# A minibinder against a pyrroline-5-carboxylate reductase domain

A proline juts from a glycine-rich loop of the target, a bacterial protein containing the pyrroline-5-carboxylate reductase catalytic N-terminal domain. An 83-residue minibinder covers this proline with helix 1, lays helix 3 across a neighbouring hydrophobic patch, and pairs strand 2 with the target's last strand. All structures and binding effects here are computed, and none is measured.

Target sequence: MSTIGIIGAGAIGSAFAKALSRQGIPLVIANSRGPETLAELVAELGPTARAVTREEAAAQDIVLVAVNWSKLPTALAGLPDFGGRIVIDANNSIEAPSFKPVDLQGRPSSEVFAEWVPGARVVKAFNHLLARLLEADPASEGGKRVLFLSGDDAQAKAEVGALIDQLGFFGIDLGELSVGARLVQFPGGPLPVLNLVKFA

Starting binder: VSRLRYDSSPEFEPLVDVLKEVAKSDDPNAPEKQRRAYIEIALDPKNSPAARRAALALAKALGPGAALKVPGDPDQVQITITD

The two are predicted to dock like this:
């Protein structure tokens, strides 16, 4: 079982942690203020969660990053080369809390993100669903709630896809980052915020 | 919670149109029509490569007899919501 870290304890990061904890999946979680500031969240998540430094979170087999876009350079600064580890880009290129789009001068947001995580196998996932739906039971509507993923490394996508399945969602692989990440990019893509449920 | 407003890129309009039809439909044949619509988008060279790849991925994920649906709760957040 791959080990799981989370950098960022905002709406998406905490919802992802809650989804993991519901399935009894161990996790470590970090923020910019230090592990002591996460004591209340960790107590809520239960015994399978630990608050850690961002360096320890980044050393896990799979690390999800979910921070405000403007904070990404600081949040990821000084981390060592990821050495082929999997990084889930759960970020949106928007200002918080205003939700104004960040001007990326025509660059895809996943390309910009990849520059801050050298050596990582990047998978775009978990960015596009409202946090309340991400932490809710994905079977609550009688099917499986859909999560999209995209990435350039097939093995990394298989591992993240397996995690999506373990959480009870139905994963849809949108292909490579150059295409798939654009489809879930907020703003600009057609798929963000969409609550889709797959029925067999 | 406030609704989010955004404009998707025009190249994805055919995909958005299918998703809006799904959101509005009570047609028992909607699942099969949805899959066929994605295949038509994927096969139409007038559509952008990104839209075609997305449609193909959605068609593959559905397979014969399966469907993506918006749940029957009218308060669920949809693709395009304006203030």
């Amino acid at each position: 079982m791959s080990t799981i870290g989370i950098i960022g304890a905002g709406a998406i990061g905490s919802a992802f942690a809650k989804a993991l904890s519901r399935q009894g999946i161990p996790l470590v979680i970090a923020n910019s203020r230090g592990p002591e500031t996460l004591a209340e969240l960790v107590a809520e998540l239960g015994p399978t969660a630990r608050a850690v430094t961002r360096e320890e979170a980044a050393a896990q087999d799979i690390v999800l990053v979910a921070v405000n876009w403007s904070k990404l350079p600081t949040a990821l600064a000084g981390l060592p080369d990821f050495g082929g580890r999997i990084v889930i880009d759960a970020n949106n290129s928007i200002e918080a809390p205003s939700f104004k789009p960040v001007d990326l001068q025509g660059r895809p947001s996943s390309e910009v993100f990849a520059e801050w995580v050298p050596g990582a196998r990047v998978v775009k996932a978990f960015n596009h669903l409202l946090a309340r739906l991400l932490e809710a039971d994905p079977a609550s509507e009688g099917g499986k709630r859909v999560l999209f993923l995209s990435g350039d490394d097939a093995q990394a996508k298989a591992e993240v896809g397996a995690l999506i399945d373990q959480l009870g969602f139905f994963g849809i692989d949108l292909g490579e980052l150059s295409v798939g990440a654009r489809l879930v990019q907020f703003p600009g893509g057609p798929l963000p915020v969409l609550n889709l449920v797959k029925f067999a | 919670v406030s609704r989010l407003r955004y404009d998707s890129s025009p190249e994805f309009e055919p995909l958005v149109d299918v998703l809006k039809e799904v959101a509005k439909s009570d047609d028992p044949n909607a699942p099969e029509k949805q899959r066929r619509a994605y295949i038509e988008i994927a096969l139409d060279p007038k559509n952008s490569p990104a839209a075609r790849r997305a449609a193909l991925a959605l068609a593959k994920a559905l397979g014969p007899g399966a469907a993506l649906k918006v749940p029957g709760d009218p308060d669920q957040v949809q693709i395009t919501i304006t203030d």

Every substitution is in the binder. Each step is compared with the reference, the best design up to that point.

## The proline loop and its surroundings

Step 1 is L15S, in helix 1, where the leucine rests against target P190. With L15S, the binder is predicted to hold the target less tightly, and the reference stands. The variant has no reliable pose, but a small polar serine probably leaves the proline ring poorly covered.

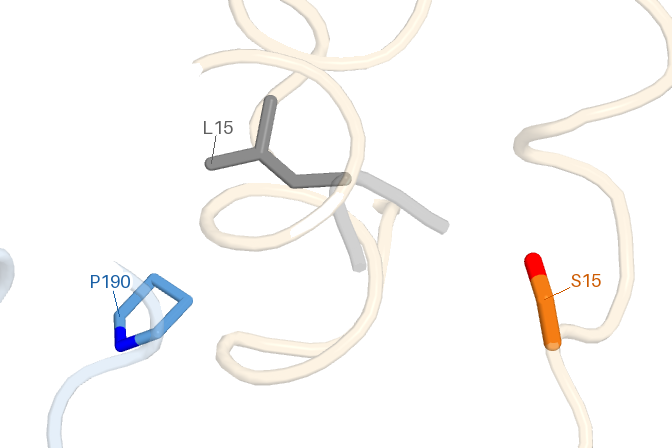
L15S laid onto the earlier pose beside target P190, with the old side chain gray, the new one orange and the target blue. In every panel, a dashed line is a polar contact in that particular model; the discussion ignores those that don't recur across predictions.

Step 2 combines Y6I, A50K and K69R. Binder Y6 lies against target F186 and hydrogen-bonds to the P192 backbone, while binder A50 grazes target V179, R182 and L183. Binder K69 pairs its backbone with target V197 and leans on F199. This variant is computed to bind more weakly than the reference and is set aside. Its placement is uncertain. Losing the tyrosine hydroxyl or putting lysine near target R182 could each hurt, but the effects cannot be separated.

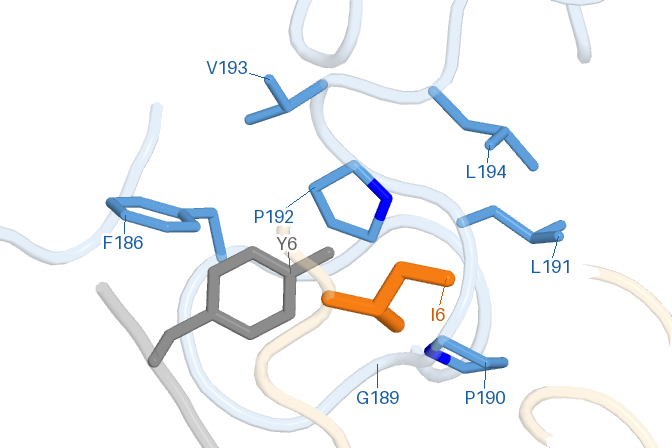
Y6I laid onto the earlier pose, with target F186 and G189 through L194.

## The hydrophobic patch and the rim

Step 3 is A57V, in helix 3, where the alanine touches target L174. For predicted binding, the substitution is neutral, so alanine stays. Valine meets the same leucine, which suggests room for a slightly larger nonpolar group but little reward for it.

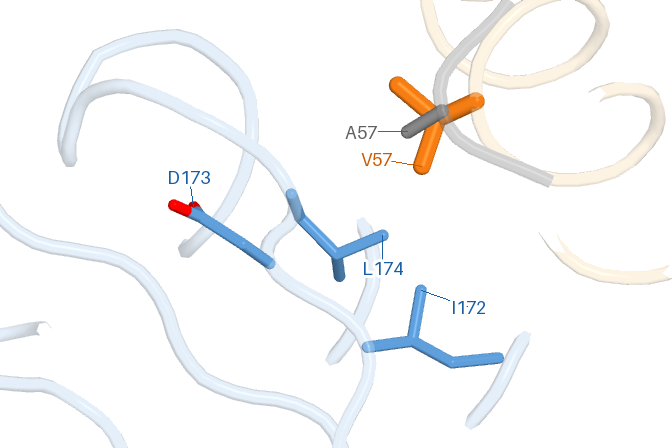
A57V beside target I172, D173 and L174.

Step 4 is L4S, replacing a strand 1 leucine that sits against target F99 and F186. Modelled binding resembles that of the reference, which keeps its leucine. Serine makes no lasting target contact, so this hydrophobic contact seems to matter less than the one made by binder L15.

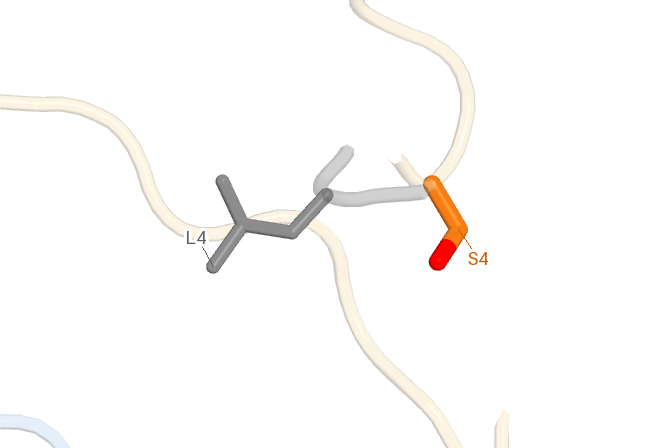
L4S, with the old binder laid onto the new pose and no target residue near enough to draw.

Step 5 is A61K, at a helix 3 alanine facing target I172. Introduced into the reference, it is predicted to loosen binding and is dropped. No dependable pose emerges, though a long, charged side chain plausibly fits badly where a methyl group meets a hydrophobic surface.

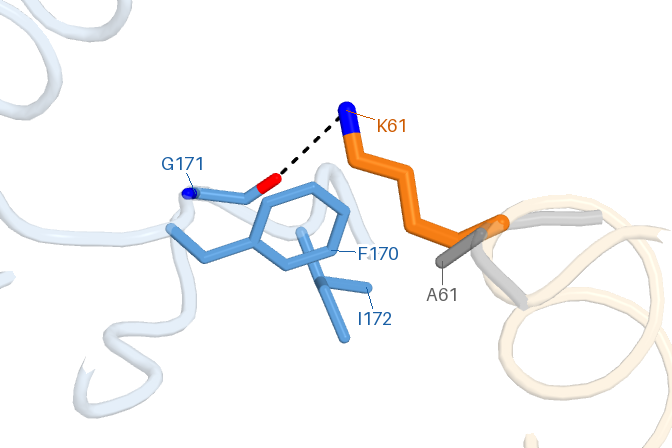
A61K with target F170, G171 and I172.

## The binder's strands and nearby positions

Step 6 brings together L19A, L68H and V77F. Binder L19 brushes target P190, L191, L194 and L196, binder L68 lies along target K198, and binder V77 has no persistent partner on the target. With these substitutions, the binder is expected to bind less tightly, and none is kept. The new contacts are unresolved. Removing two leucines may thin the hydrophobic packing, or the phenylalanine may crowd its neighbours.

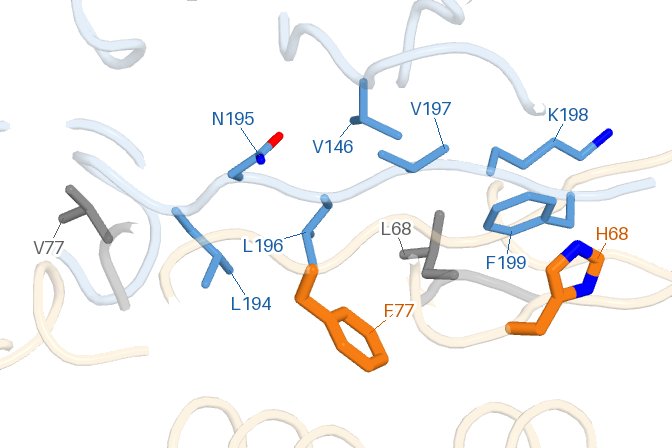
L68H and V77F laid onto the earlier pose, with target V146 and L194 through F199.

Step 7 is A67G, in strand 2, where the alanine shares a backbone hydrogen bond with target F199. This binder is computed to bind about as strongly as the reference, which is unchanged. Glycine keeps the bond, consistent with a position that works mainly through its backbone.

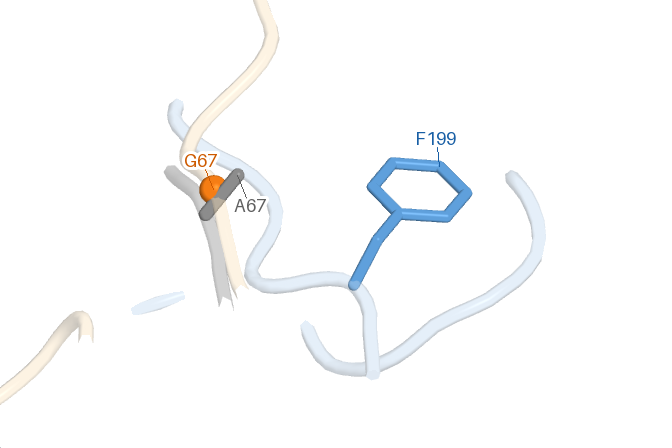
A67G next to target F199.

Step 8 is I79V, shortening a strand 3 residue that has no consistent target contact at this stage. The predicted effect on binding is neutral, and isoleucine remains. The variant's pose is uncertain, so contacts cannot explain the tolerance.

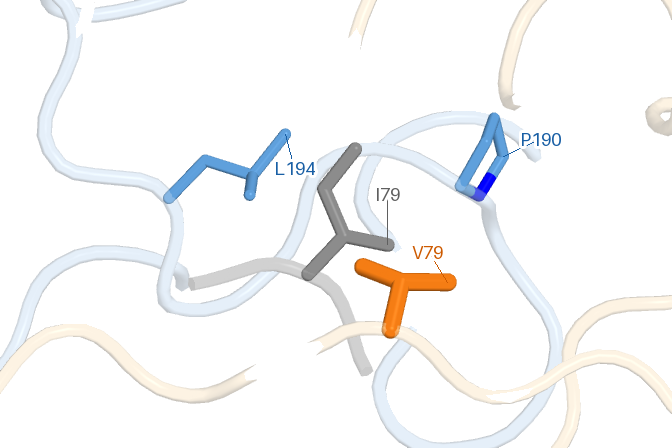
I79V with target P190 and L194.

Step 9 combines D7G, A66G and L68H. Binder D7 only skims target G188, binder A66 lightly meets target K198, F199 and A200, and binder L68 rests on target K198. Predicted binding trails that of the reference, and the set is discarded. No clear pose is available. Two glycines could make the loops too flexible, and although L68H also appears in step 6, neither step isolates it.

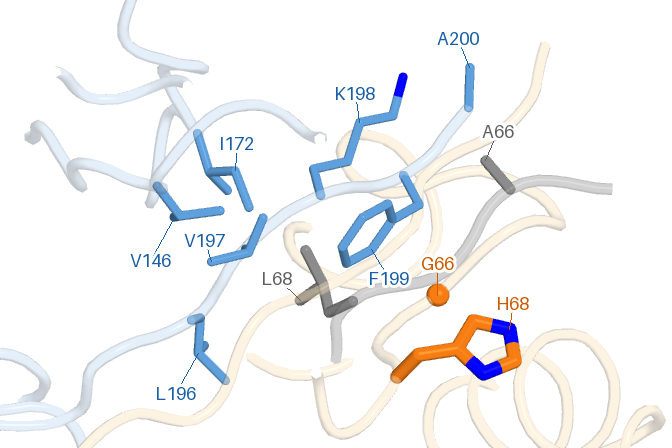
L68H and A66G laid onto the earlier pose, with target V146, I172 and L196 through A200.

## The face of helix 3

Step 10 is A57N, returning to the alanine against target L174. Placed in the reference, asparagine loosens modelled binding and is not retained. Its contacts cannot be assigned with confidence. Since the similarly sized valine is tolerated, polarity is a likelier cause than bulk: an amide is costly to bury without hydrogen-bond partners.

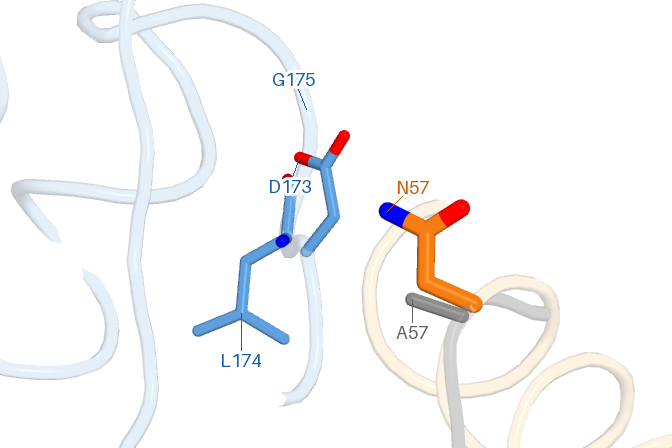
A57N beside target D173, L174 and G175.

Step 11 is A54K, one helical turn away, where alanine sits on target L183. With A54K, the binder is predicted to bind less tightly, so alanine stays. The complex is poorly defined, but lysine is probably too long and too polar for this close approach.

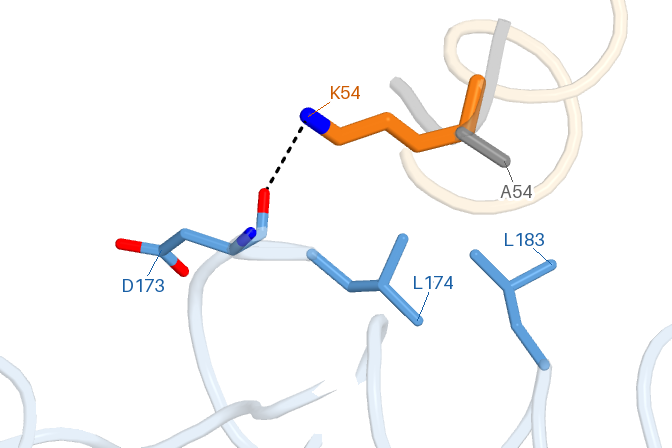
A54K with target D173, L174 and L183.

Step 12 is A61L, again at the alanine facing target I172. This binder is computed to bind more weakly than the reference and is left behind. It too lacks a trustworthy pose. Because both leucine and lysine lose ground here, limited space is a better explanation than charge alone.

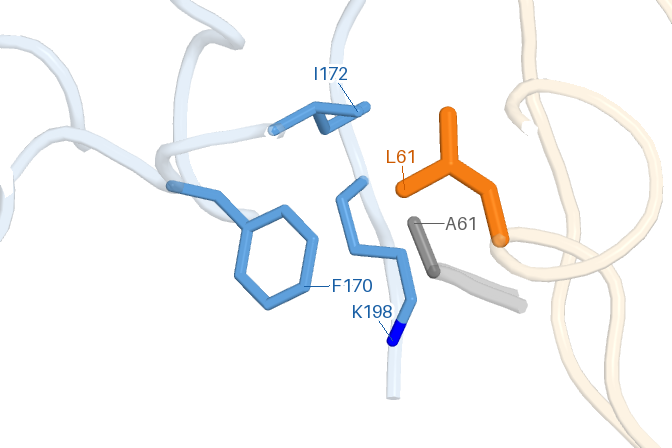
A61L among target F170, I172 and K198.

Step 13 joins E11D, A57G and K69R. Binder E11 forms a salt bridge with target R182, binder A57 touches target L174, and binder K69 runs alongside target V197 and F199. For predicted binding, the combination is detrimental, and the reference holds. The new geometry is unsettled. Aspartate may fall short of the arginine, and glycine may destabilize helix 3, while the share due to K69R is unknown.

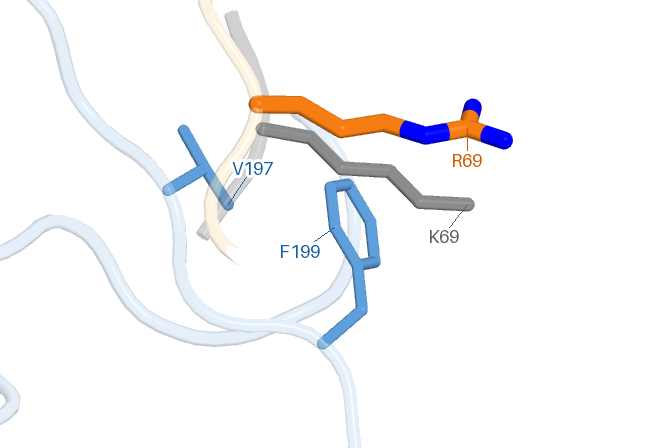
K69R beside target V197 and F199.

Step 14 is R53Q, at a helix 3 arginine that lies against target V179. Modelled binding surpasses that of the reference, and this variant takes its place. Glutamine keeps the V179 contact and adds a hydrogen bond to the backbone of target L174. That bond probably explains the gain, though removing a positive charge in the neighbourhood of target R182 may also help.

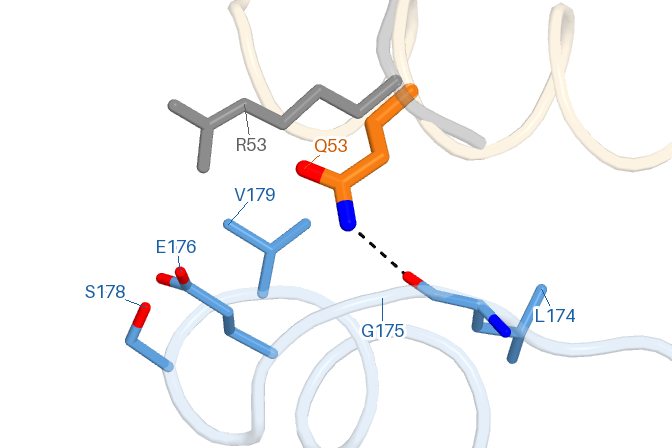
R53Q with target L174, G175, E176, S178 and V179.

## Helix 1 and the paired strand

Step 15 combines F12A, A67E and L68Q. Binder F12 covers target L183, G189 and P190, binder A67 bonds to the backbone of target F199, and binder L68 flanks target K198. Built into the reference, these substitutions are predicted to loosen binding greatly and are rejected. No convincing pose remains. Losing the ring that spans the target's helix and proline loop is a plausible cause, but the two strand substitutions may contribute.

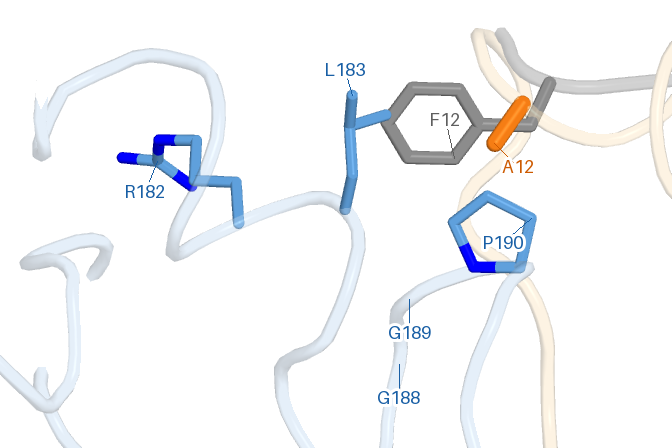
F12A with target R182, L183, G188, G189 and P190.

Step 16 is P71F, in strand 2, where the proline contacts target E141, N195 and V197. With P71F, the binder is predicted to bind more tightly, and it becomes the reference. Phenylalanine retains those contacts, reaches target F199 and forms a backbone hydrogen bond with target N195. Elsewhere, binder V77 now meets target L130. Proline has no backbone NH to donate, so the substitution likely extends the strand pairing while adding aromatic packing.

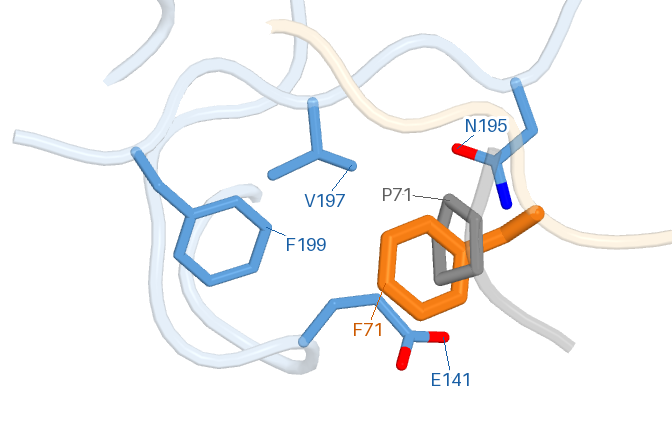
P71F with target E141, N195, V197 and F199.

Step 17 combines A67D, L68I and T80E. In the reference, binder A67 pairs with target F199, binder L68 touches target L196 and K198, and binder T80 has no regular target contact. This binder is computed to bind more strongly, and all three substitutions carry forward. D67 keeps the backbone bond, I68 stays on target K198 but loses steady contact with L196, and E80 remains unengaged. Binder A66 now settles against target K198. Isoleucine's preference for strands, or added negative charge near that lysine, could help, but no single substitution can take the credit.

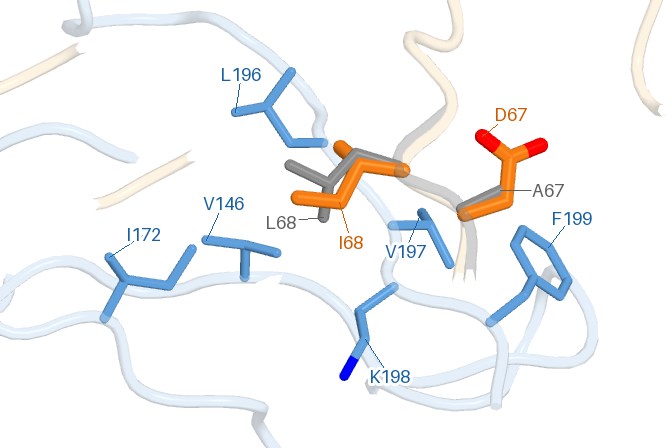
L68I and A67D with target V146, I172 and L196 through F199.

Step 18 is A66S, at the loop alanine now touching target K198. For expected binding, it is neutral, and alanine is kept. Serine contacts target A200 as well as K198, apparently too marginal an addition to matter at this edge of the interface.

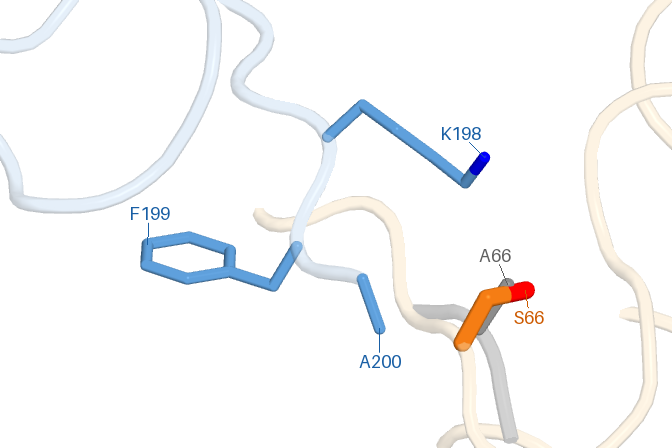
A66S beside target K198, F199 and A200.

## The whole interface

The best design is the reference from step 17, carrying R53Q, A67D, L68I, P71F and T80E. It is predicted to bind far better than the starting binder, and its interface is modelled with confidence.

Final binder: VSRLRYDSSPEFEPLVDVLKEVAKSDDPNAPEKQRRAYIEIALDPKNSPAARQAALALAKALGPGADIKVFGDPDQVQIEITD

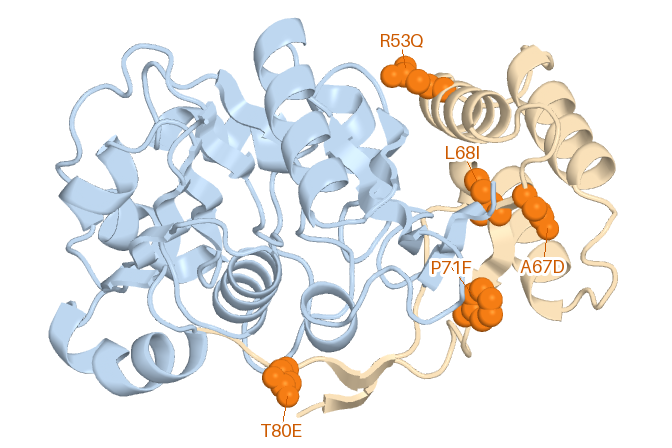
The final complex, with the target pale blue, the binder pale orange and the side chains that differ from the start as orange spheres.

At the target's proline loop, the predictions favor hydrophobic cover over P190, supplied by binder F12, L15 and V16. Binder Y6 hydrogen-bonds to that loop's backbone, and binder E11 pairs with target R182. Of these positions, only L15 is tested alone, but the combined substitutions suggest keeping Y6, E11 and F12 too.

Against target I172, L174 and L183, they favor small nonpolar side chains on helix 3: alanine at binder positions 54 and 61, and alanine or valine at 57. Glutamine suits position 53, where its amide can reach the target backbone.

Along target N195 to F199, they favor continuous backbone pairing, with phenylalanine in place of proline at binder position 71, and aspartate at 67 and isoleucine at 68 as part of a set with glutamate at 80. Binder positions 4, 66, 67 and 79 tolerate the single substitutions tried. The predictions argue against stripping hydrophobic cover from target P190, putting asparagine at binder position 57, or forcing long side chains into binder positions 54 and 61.